# Antibody Fv variants against a viral metagenome helix-turn-helix protein

The target is a putative DNA-binding, helix-turn-helix domain protein from a viral metagenome.

Target sequence: MDENIKGNQKLWALLKKRGMTQRAMAFKTGLPPAYVSRFINGTQIPTSKQEKLIADLLGVEVEEVFG

Starting Fv, with heavy chain (HC) and light chain (LC) each numbered sequentially: VH: QVQLQESGPGLVKPSETLSLTCTVSGGSVSSDNNVWGWIRQPPGKGLEWIGSIYGSENTAYNPSLKSRVTISVDTSKNQFSLKMNSMTAADTAVYYCARWDYEYPEDPDTDNAGIFQYWGQGTLVTVSS VL: QSALTQPPSVSGAPGQRVAISCTGSSANTGDSRIVHWYQQLPRTAPKLLIYGDEARPSGVPDRFSGSQSGTSASLVITGLQPEDEADYFCQSIDVKLNSIVFGTGTKVTVL

Co-folded model of the target and the binder:
């Protein structure tokens, strides 16, 4: 069973559940929009600080999305 | 090269509304990749972020100012604007418009994040009877 | 809301080292914050000096450096020059308050 073929499905699903666009996430965290896109599609791994910013924005623990 | 220029009154009476406009040249105010902000600086004091707008409709405001601030975009004039109600002497400041720039040279190991890269020259607004 | 706290002023003679701290409160900022630094020369708008805690944009002299430890960030100027006399501000984002936060500012005086 492979629910995340090429990306971070947990992150994508949380954004959908929150009704948050990638652009809104970029603005609220200060992260570049291109980085947000690549974090979601799995072509770039966030730094520890970037993971914490995203987790804080989404109100979850880092391990729930990036673990 | 993007340039920003503030315009508006230099003097506002107490309780009145401040209206400032930032004219953008060398770029489009409606670009989806950019965020447009207002920052102020009381004379001899520090910088205070007032608010930002992205995508013409999405705003964020400093919680301490939110009740009296509106930021909007006029795409036909390539401008964005600040309206601040109920001005007091404490609101006397230099007001800057600025662009939040997300993109730097790629370095995936750097904690890259957006900064205010382009600033207007600033305009002094004095609140006085 | 707590700002990022900086010393109001620091001073040094030409050639000396000065350091400017930028400290968040435990209530408002943690060690996950990315910190940027701006230089503001007299009567001008701020200009980016250091981003991502430590990175120096092209054109910024290598006597400017940044670091972070815990909830505190530092800007260090070595080999202080008269043209370094300016105000310096740190800046971060408080994602929980959806707010961009500037430091209280530090005036550097060159003796």

All structures and binding effects here are computational predictions, not experimental measurements.

## Variant 1

HC S52V + E106M + P108Y with LC V95Y is predicted to impair binding severely. In the parent (the best design so far, here the starting Fv), HC S52 touches target F27, HC E106 forms a salt bridge with target R38, and LC V95 rests against target T29 and D56. Methionine cannot keep that bridge, and tyrosine may crowd the valine's site. The variant has no reliable pose, so these explanations remain guesses.

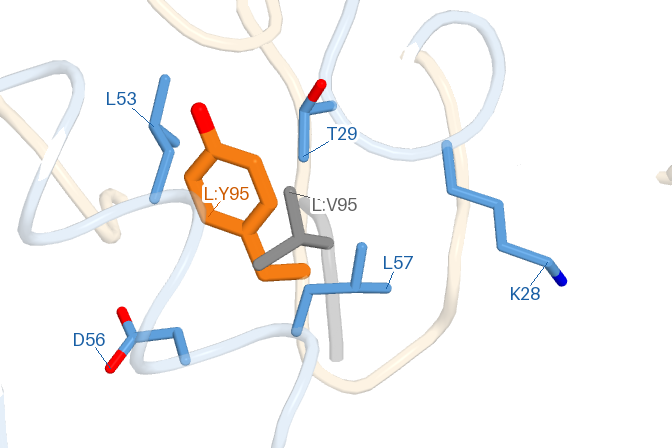
LC V95Y laid onto the parent's pose near target T29, L53, D56 and L57, with the old side chain gray, the new one orange and target residues blue. The close-ups each come from a single predicted structure, whose polar contacts are dashed; the text counts only contacts that most of the models share.

## Variant 2

For HC D32H + Y54V + D107V with LC R33E, the predicted effect is strongly negative. The parent's LC R33 pairs with target D56, so glutamate could turn attraction into repulsion. HC Y54V also removes a ring that covers target R23, A24 and F27. No dependable complex emerges to show which loss matters.

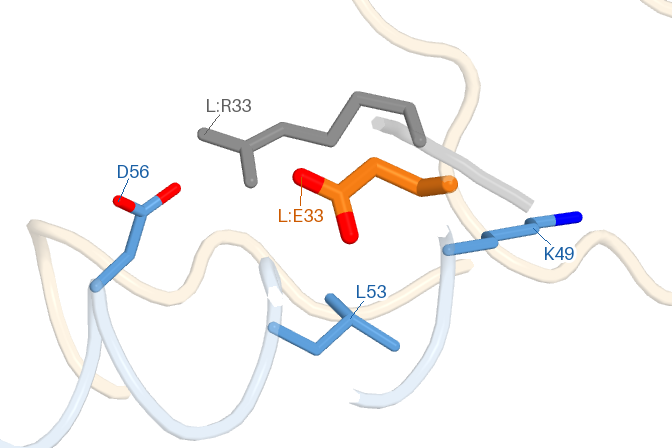
LC R33E with target K49, L53 and D56.

## Variant 3

HC Y102Q with LC I34Q is predicted to impair binding badly. HC Y102, in CDR-H3, lies across target A26, F27 and the G30 to P33 stretch, while LC I34 leans on target K49. Flexible, polar glutamines are plausibly poor substitutes for these packing surfaces, though the model cannot place this variant with confidence.

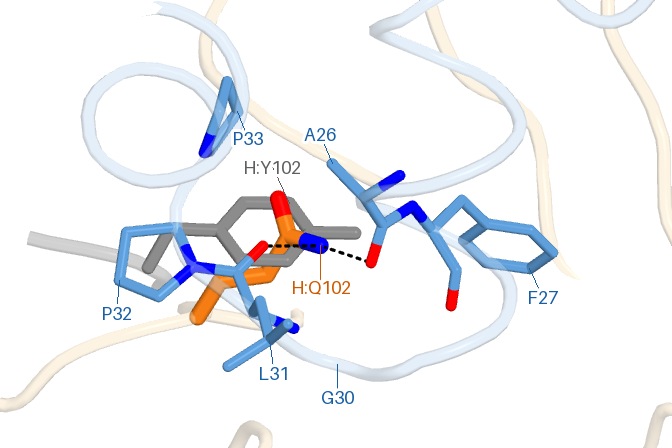
HC Y102Q with target A26, F27, G30, L31, P32 and P33.

## Variant 4

HC Y54D + N112T is predicted to improve binding. In CDR-H2, D54 keeps the tyrosine's contact with target F27 but gives up R23 and A24. In CDR-H3, T112 trades a hydrogen bond to target Y35 for packing against P32. Nearby, HC D32 gains a backbone hydrogen bond with target R23, and HC N58 reaches F27.

Threonine's methyl group may suit the proline ring, and aspartate may suit the positive charge of target R23. Neither swap is tested alone. This variant becomes the parent.

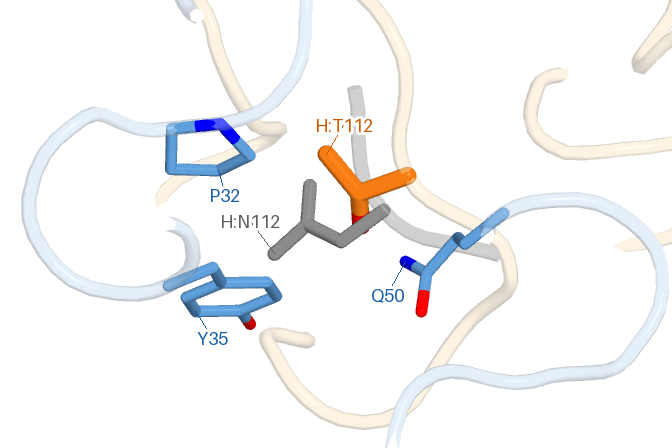
HC N112T with target P32, Y35 and Q50.

## Variant 5

The predicted effect of HC D54M + N58I + A60Y + Y102S is strongly negative. HC M54 and I58 both touch target R23, and HC Y60 extends to target K28. However, HC S102 retains only target P32 from the tyrosine's broad footprint. The new CDR-H2 contacts may be too little to compensate, or may be unfavorable themselves.

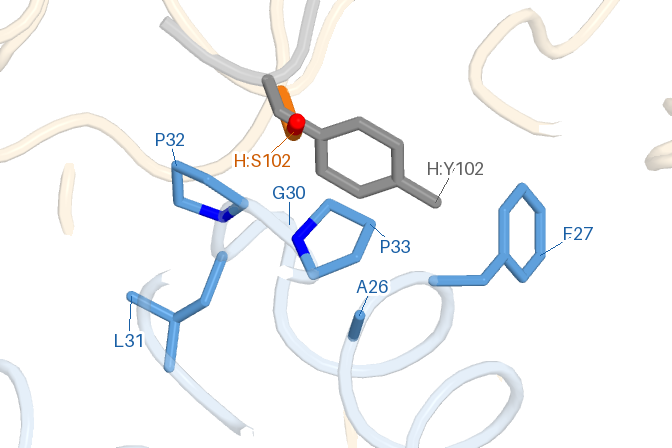
HC Y102S with target A26, F27 and G30 through P33.

## Variant 6

HC S56R with LC V95F is predicted to impair binding sharply. HC R56 puts a positive charge beside target R23, which probably repels it. In CDR-L3, the parent's V95 nestles among target T29, L53, D56 and L57, whereas phenylalanine only grazes the last two. LC K96 also loses target D56, suggesting that the ring does not fit.

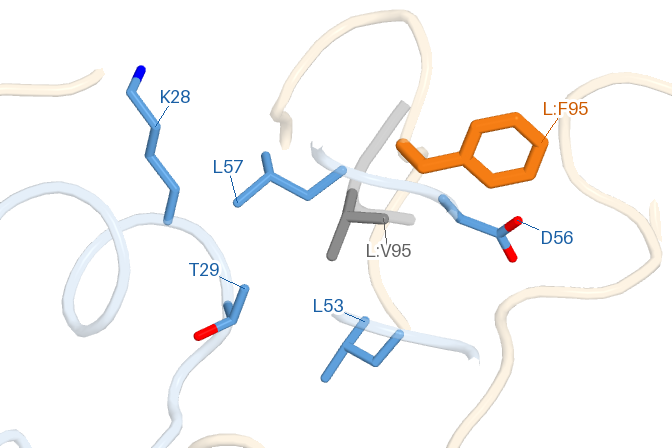
LC V95F with target T29, L53, D56 and L57.

## Variant 7

With HC D54E + T59D + A113K and LC D53S, the predicted effect is heavily negative. Serine cannot maintain LC D53's salt bridge to target K49, and HC A113K puts a long, charged side chain where alanine skims target T29 and G30. HC T59D adds charge near target F27. Any of these could contribute, but there is no trustworthy pose to check.

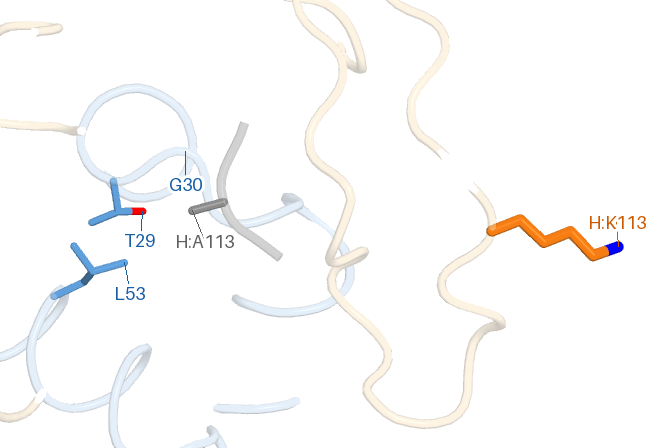
HC A113K laid onto the parent's pose near target T29, G30 and L53.

## Variant 8

HC T110R with LC V95I is predicted to impair binding. Isoleucine reaches the same target residues as valine, while HC position 110 merely shifts its faint contact from target Q50 to Y35. More changes nearby: HC D111 leaves target T47 and K49 for Q50, and LC I34 loses K49, although LC I93 gains L53. Weaker packing around target K49 may explain the decline.

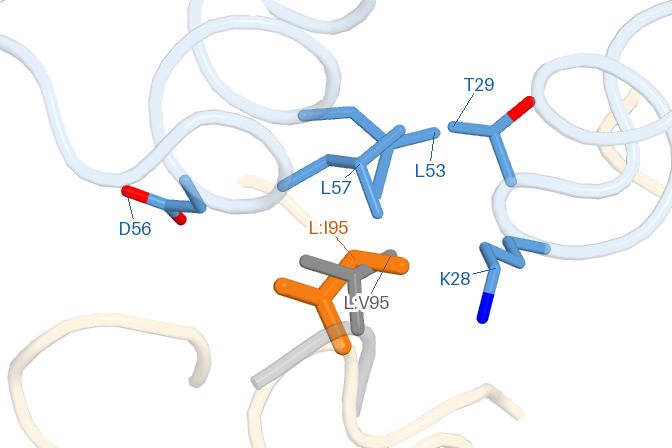
LC V95I with target T29, L53, D56 and L57.

## Variant 9

For HC T59I + A113V, the predicted effect is positive. HC V113 sits against target G30 and L31, where alanine only brushed T29 and G30. A small branched side chain plausibly fills spare room along this loop. HC I59 stays at the fringe of target F27, and HC N58 picks up target A24. The contacts point toward V113, but the swaps are not separated. Both carry forward into the new parent.

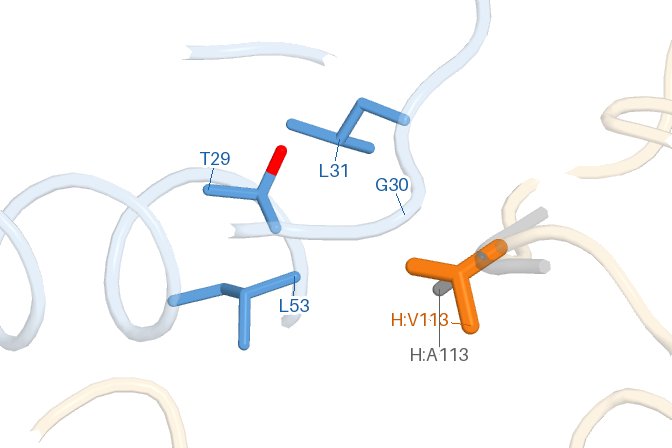
HC A113V with target T29, G30, L31 and L53.

## Variant 10

HC Y102I with LC S32D is predicted to impair binding greatly. Like serine earlier, isoleucine at HC 102 keeps only target P32. LC D32 touches target K49 without forming a salt bridge, and HC N58 loses target A24. Hydrophobicity alone seems insufficient at HC 102, where the ring's flat shape and reach probably matter.

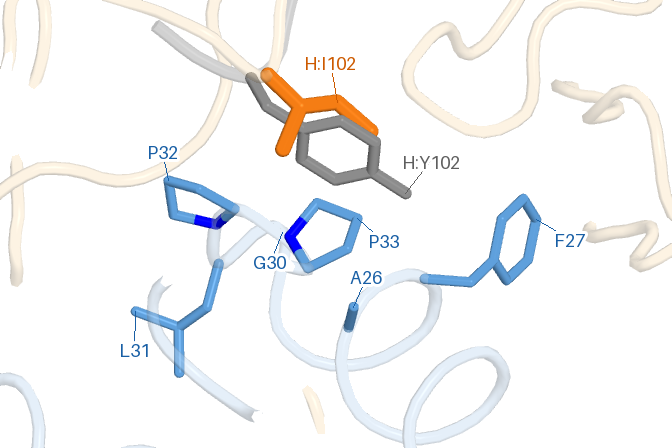
HC Y102I with target A26, F27 and G30 through P33.

## Variant 11

The predicted effect is strongly negative for HC I53F + D54G with LC D53W + V95R. These swaps remove the HC side chain at 54 that touches target F27, take away the LC acid paired with target K49, and put arginine into valine's partly hydrophobic site. Without a credible pose, their roles cannot be untangled.

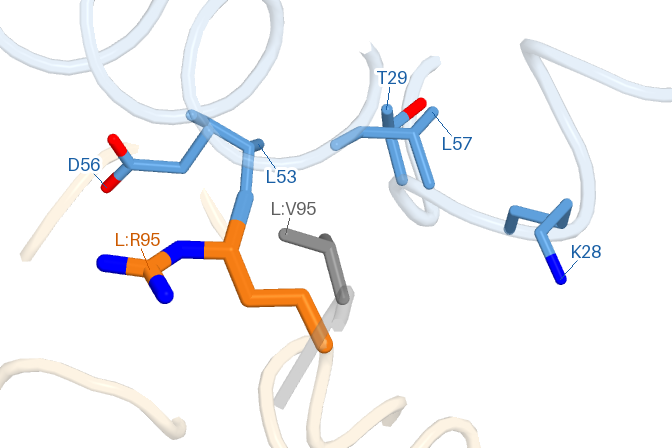
LC V95R with target T29, L53, D56 and L57.

## Variant 12

HC T110Q with LC I34E is predicted to impair binding substantially. An acid beside target K49 might look attractive, but LC E34 forms no salt bridge and loses most of isoleucine's contact. HC Q110 makes no lasting contact, where threonine grazed target Q50. LC R33 regains its bridge to target D56, apparently without compensating. The lysine may favor nonpolar packing from LC 34.

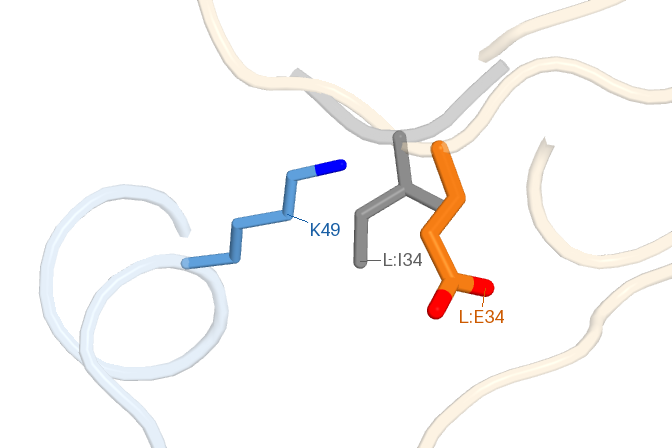
LC I34E with target K49.

## Variant 13

For HC T110L + G114S, the predicted effect is negative. HC S114 preserves glycine's backbone-to-backbone hydrogen bond with target G30 and adds packing there. HC L110 only skims target T47 and Q50, while HC P105 gains a backbone hydrogen bond with target Y35. These contacts do not explain the decline.

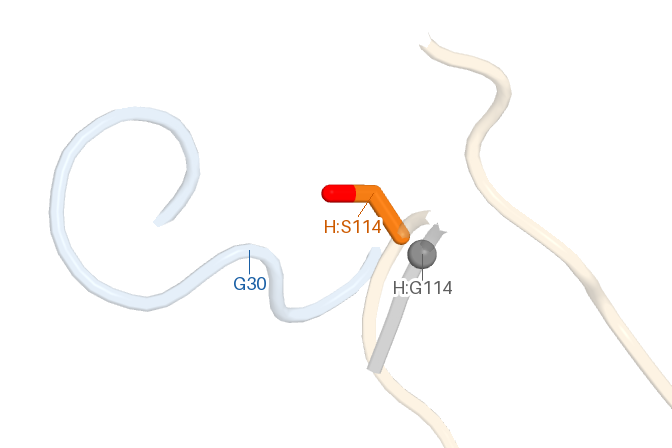
HC G114S with target G30.

## Variant 14

HC N34Y + P105V + D111N + G114A is predicted to improve binding. HC N111 hydrogen-bonds to target T47 and lies against K49, where the parent's aspartate only rested on T47. HC A114 keeps the backbone bond to target G30 and adds packing. HC Y34 and V105 make faint new contacts with target R23 and Y35, respectively.

Elsewhere in CDR-H3, E106 recovers its salt bridge to target R38, D107 gains a backbone hydrogen bond with target Y35, and P108 meets target Q44. The whole loop may be better seated, though no single swap can take the credit. This becomes the parent.

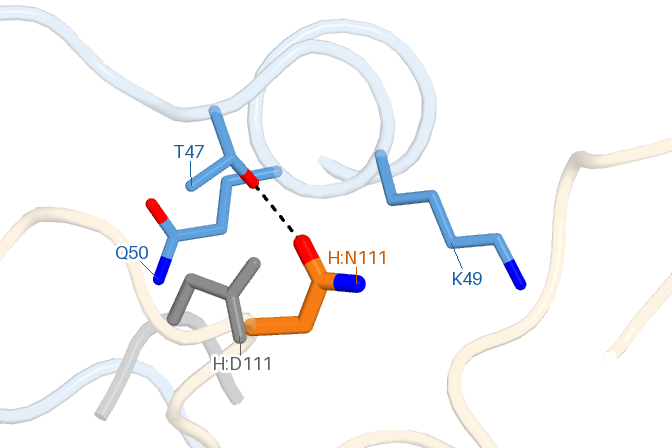
HC D111N with target T47, K49 and Q50.

## Variant 15

HC D54P with LC V95L is predicted to impair binding markedly. In this parent, HC D54 forms a salt bridge with target R23 and touches F27, and proline does neither. HC S52 and A60 also lose target F27, as does the hydrogen bond from HC Y102 to its backbone. LC L95 keeps valine's partners, so a distorted CDR-H2 is the likelier, though unproven, cause.

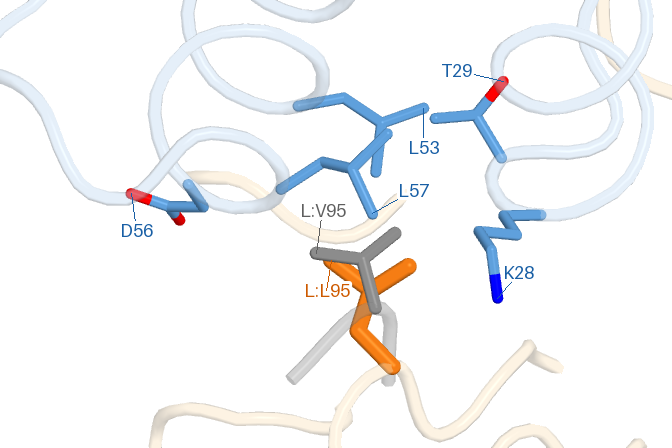
LC V95L with target T29, L53, D56 and L57.

## What this target wants

Variant 14 is the best overall, with a confidently modelled interface and much better predicted binding than the start. It carries HC N34Y + Y54D + T59I + P105V + D111N + N112T + A113V + G114A and an unchanged LC.

Final sequence: VH: QVQLQESGPGLVKPSETLSLTCTVSGGSVSSDNYVWGWIRQPPGKGLEWIGSIDGSENIAYNPSLKSRVTISVDTSKNQFSLKMNSMTAADTAVYYCARWDYEYVEDPDTNTVAIFQYWGQGTLVTVSS VL: QSALTQPPSVSGAPGQRVAISCTGSSANTGDSRIVHWYQQLPRTAPKLLIYGDEARPSGVPDRFSGSQSGTSASLVITGLQPEDEADYFCQSIDVKLNSIVFGTGTKVTVL

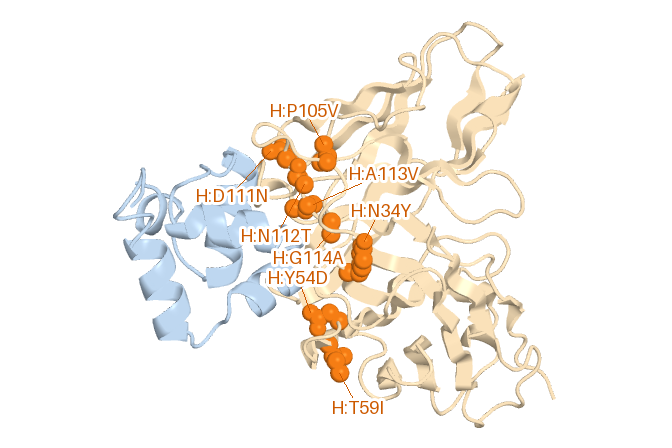
The final complex, with the target pale blue, the binder pale orange and side chains that differ from the start as orange spheres.

Every variant combines swaps, so preferences at single positions are inferences. The predictions favor tyrosine at HC 102 spanning the target's G30 to P33 stretch, with compact threonine, valine and alanine at HC 112 to 114 following the same loop. They favor small CDR-H2 side chains around target F27, including aspartate at HC 54 facing R23. Glutamate at HC 106 suits target R38, and asparagine at HC 111 suits T47.

On the LC, the predictions favor keeping I34 and D53 against target K49, R33 near D56, and V95 beside T29, L53 and L57.

They argue against removing the HC 102 ring, enlarging LC 95, putting polar residues at LC 34 or proline at HC 54, and placing like charges beside target R23 or D56.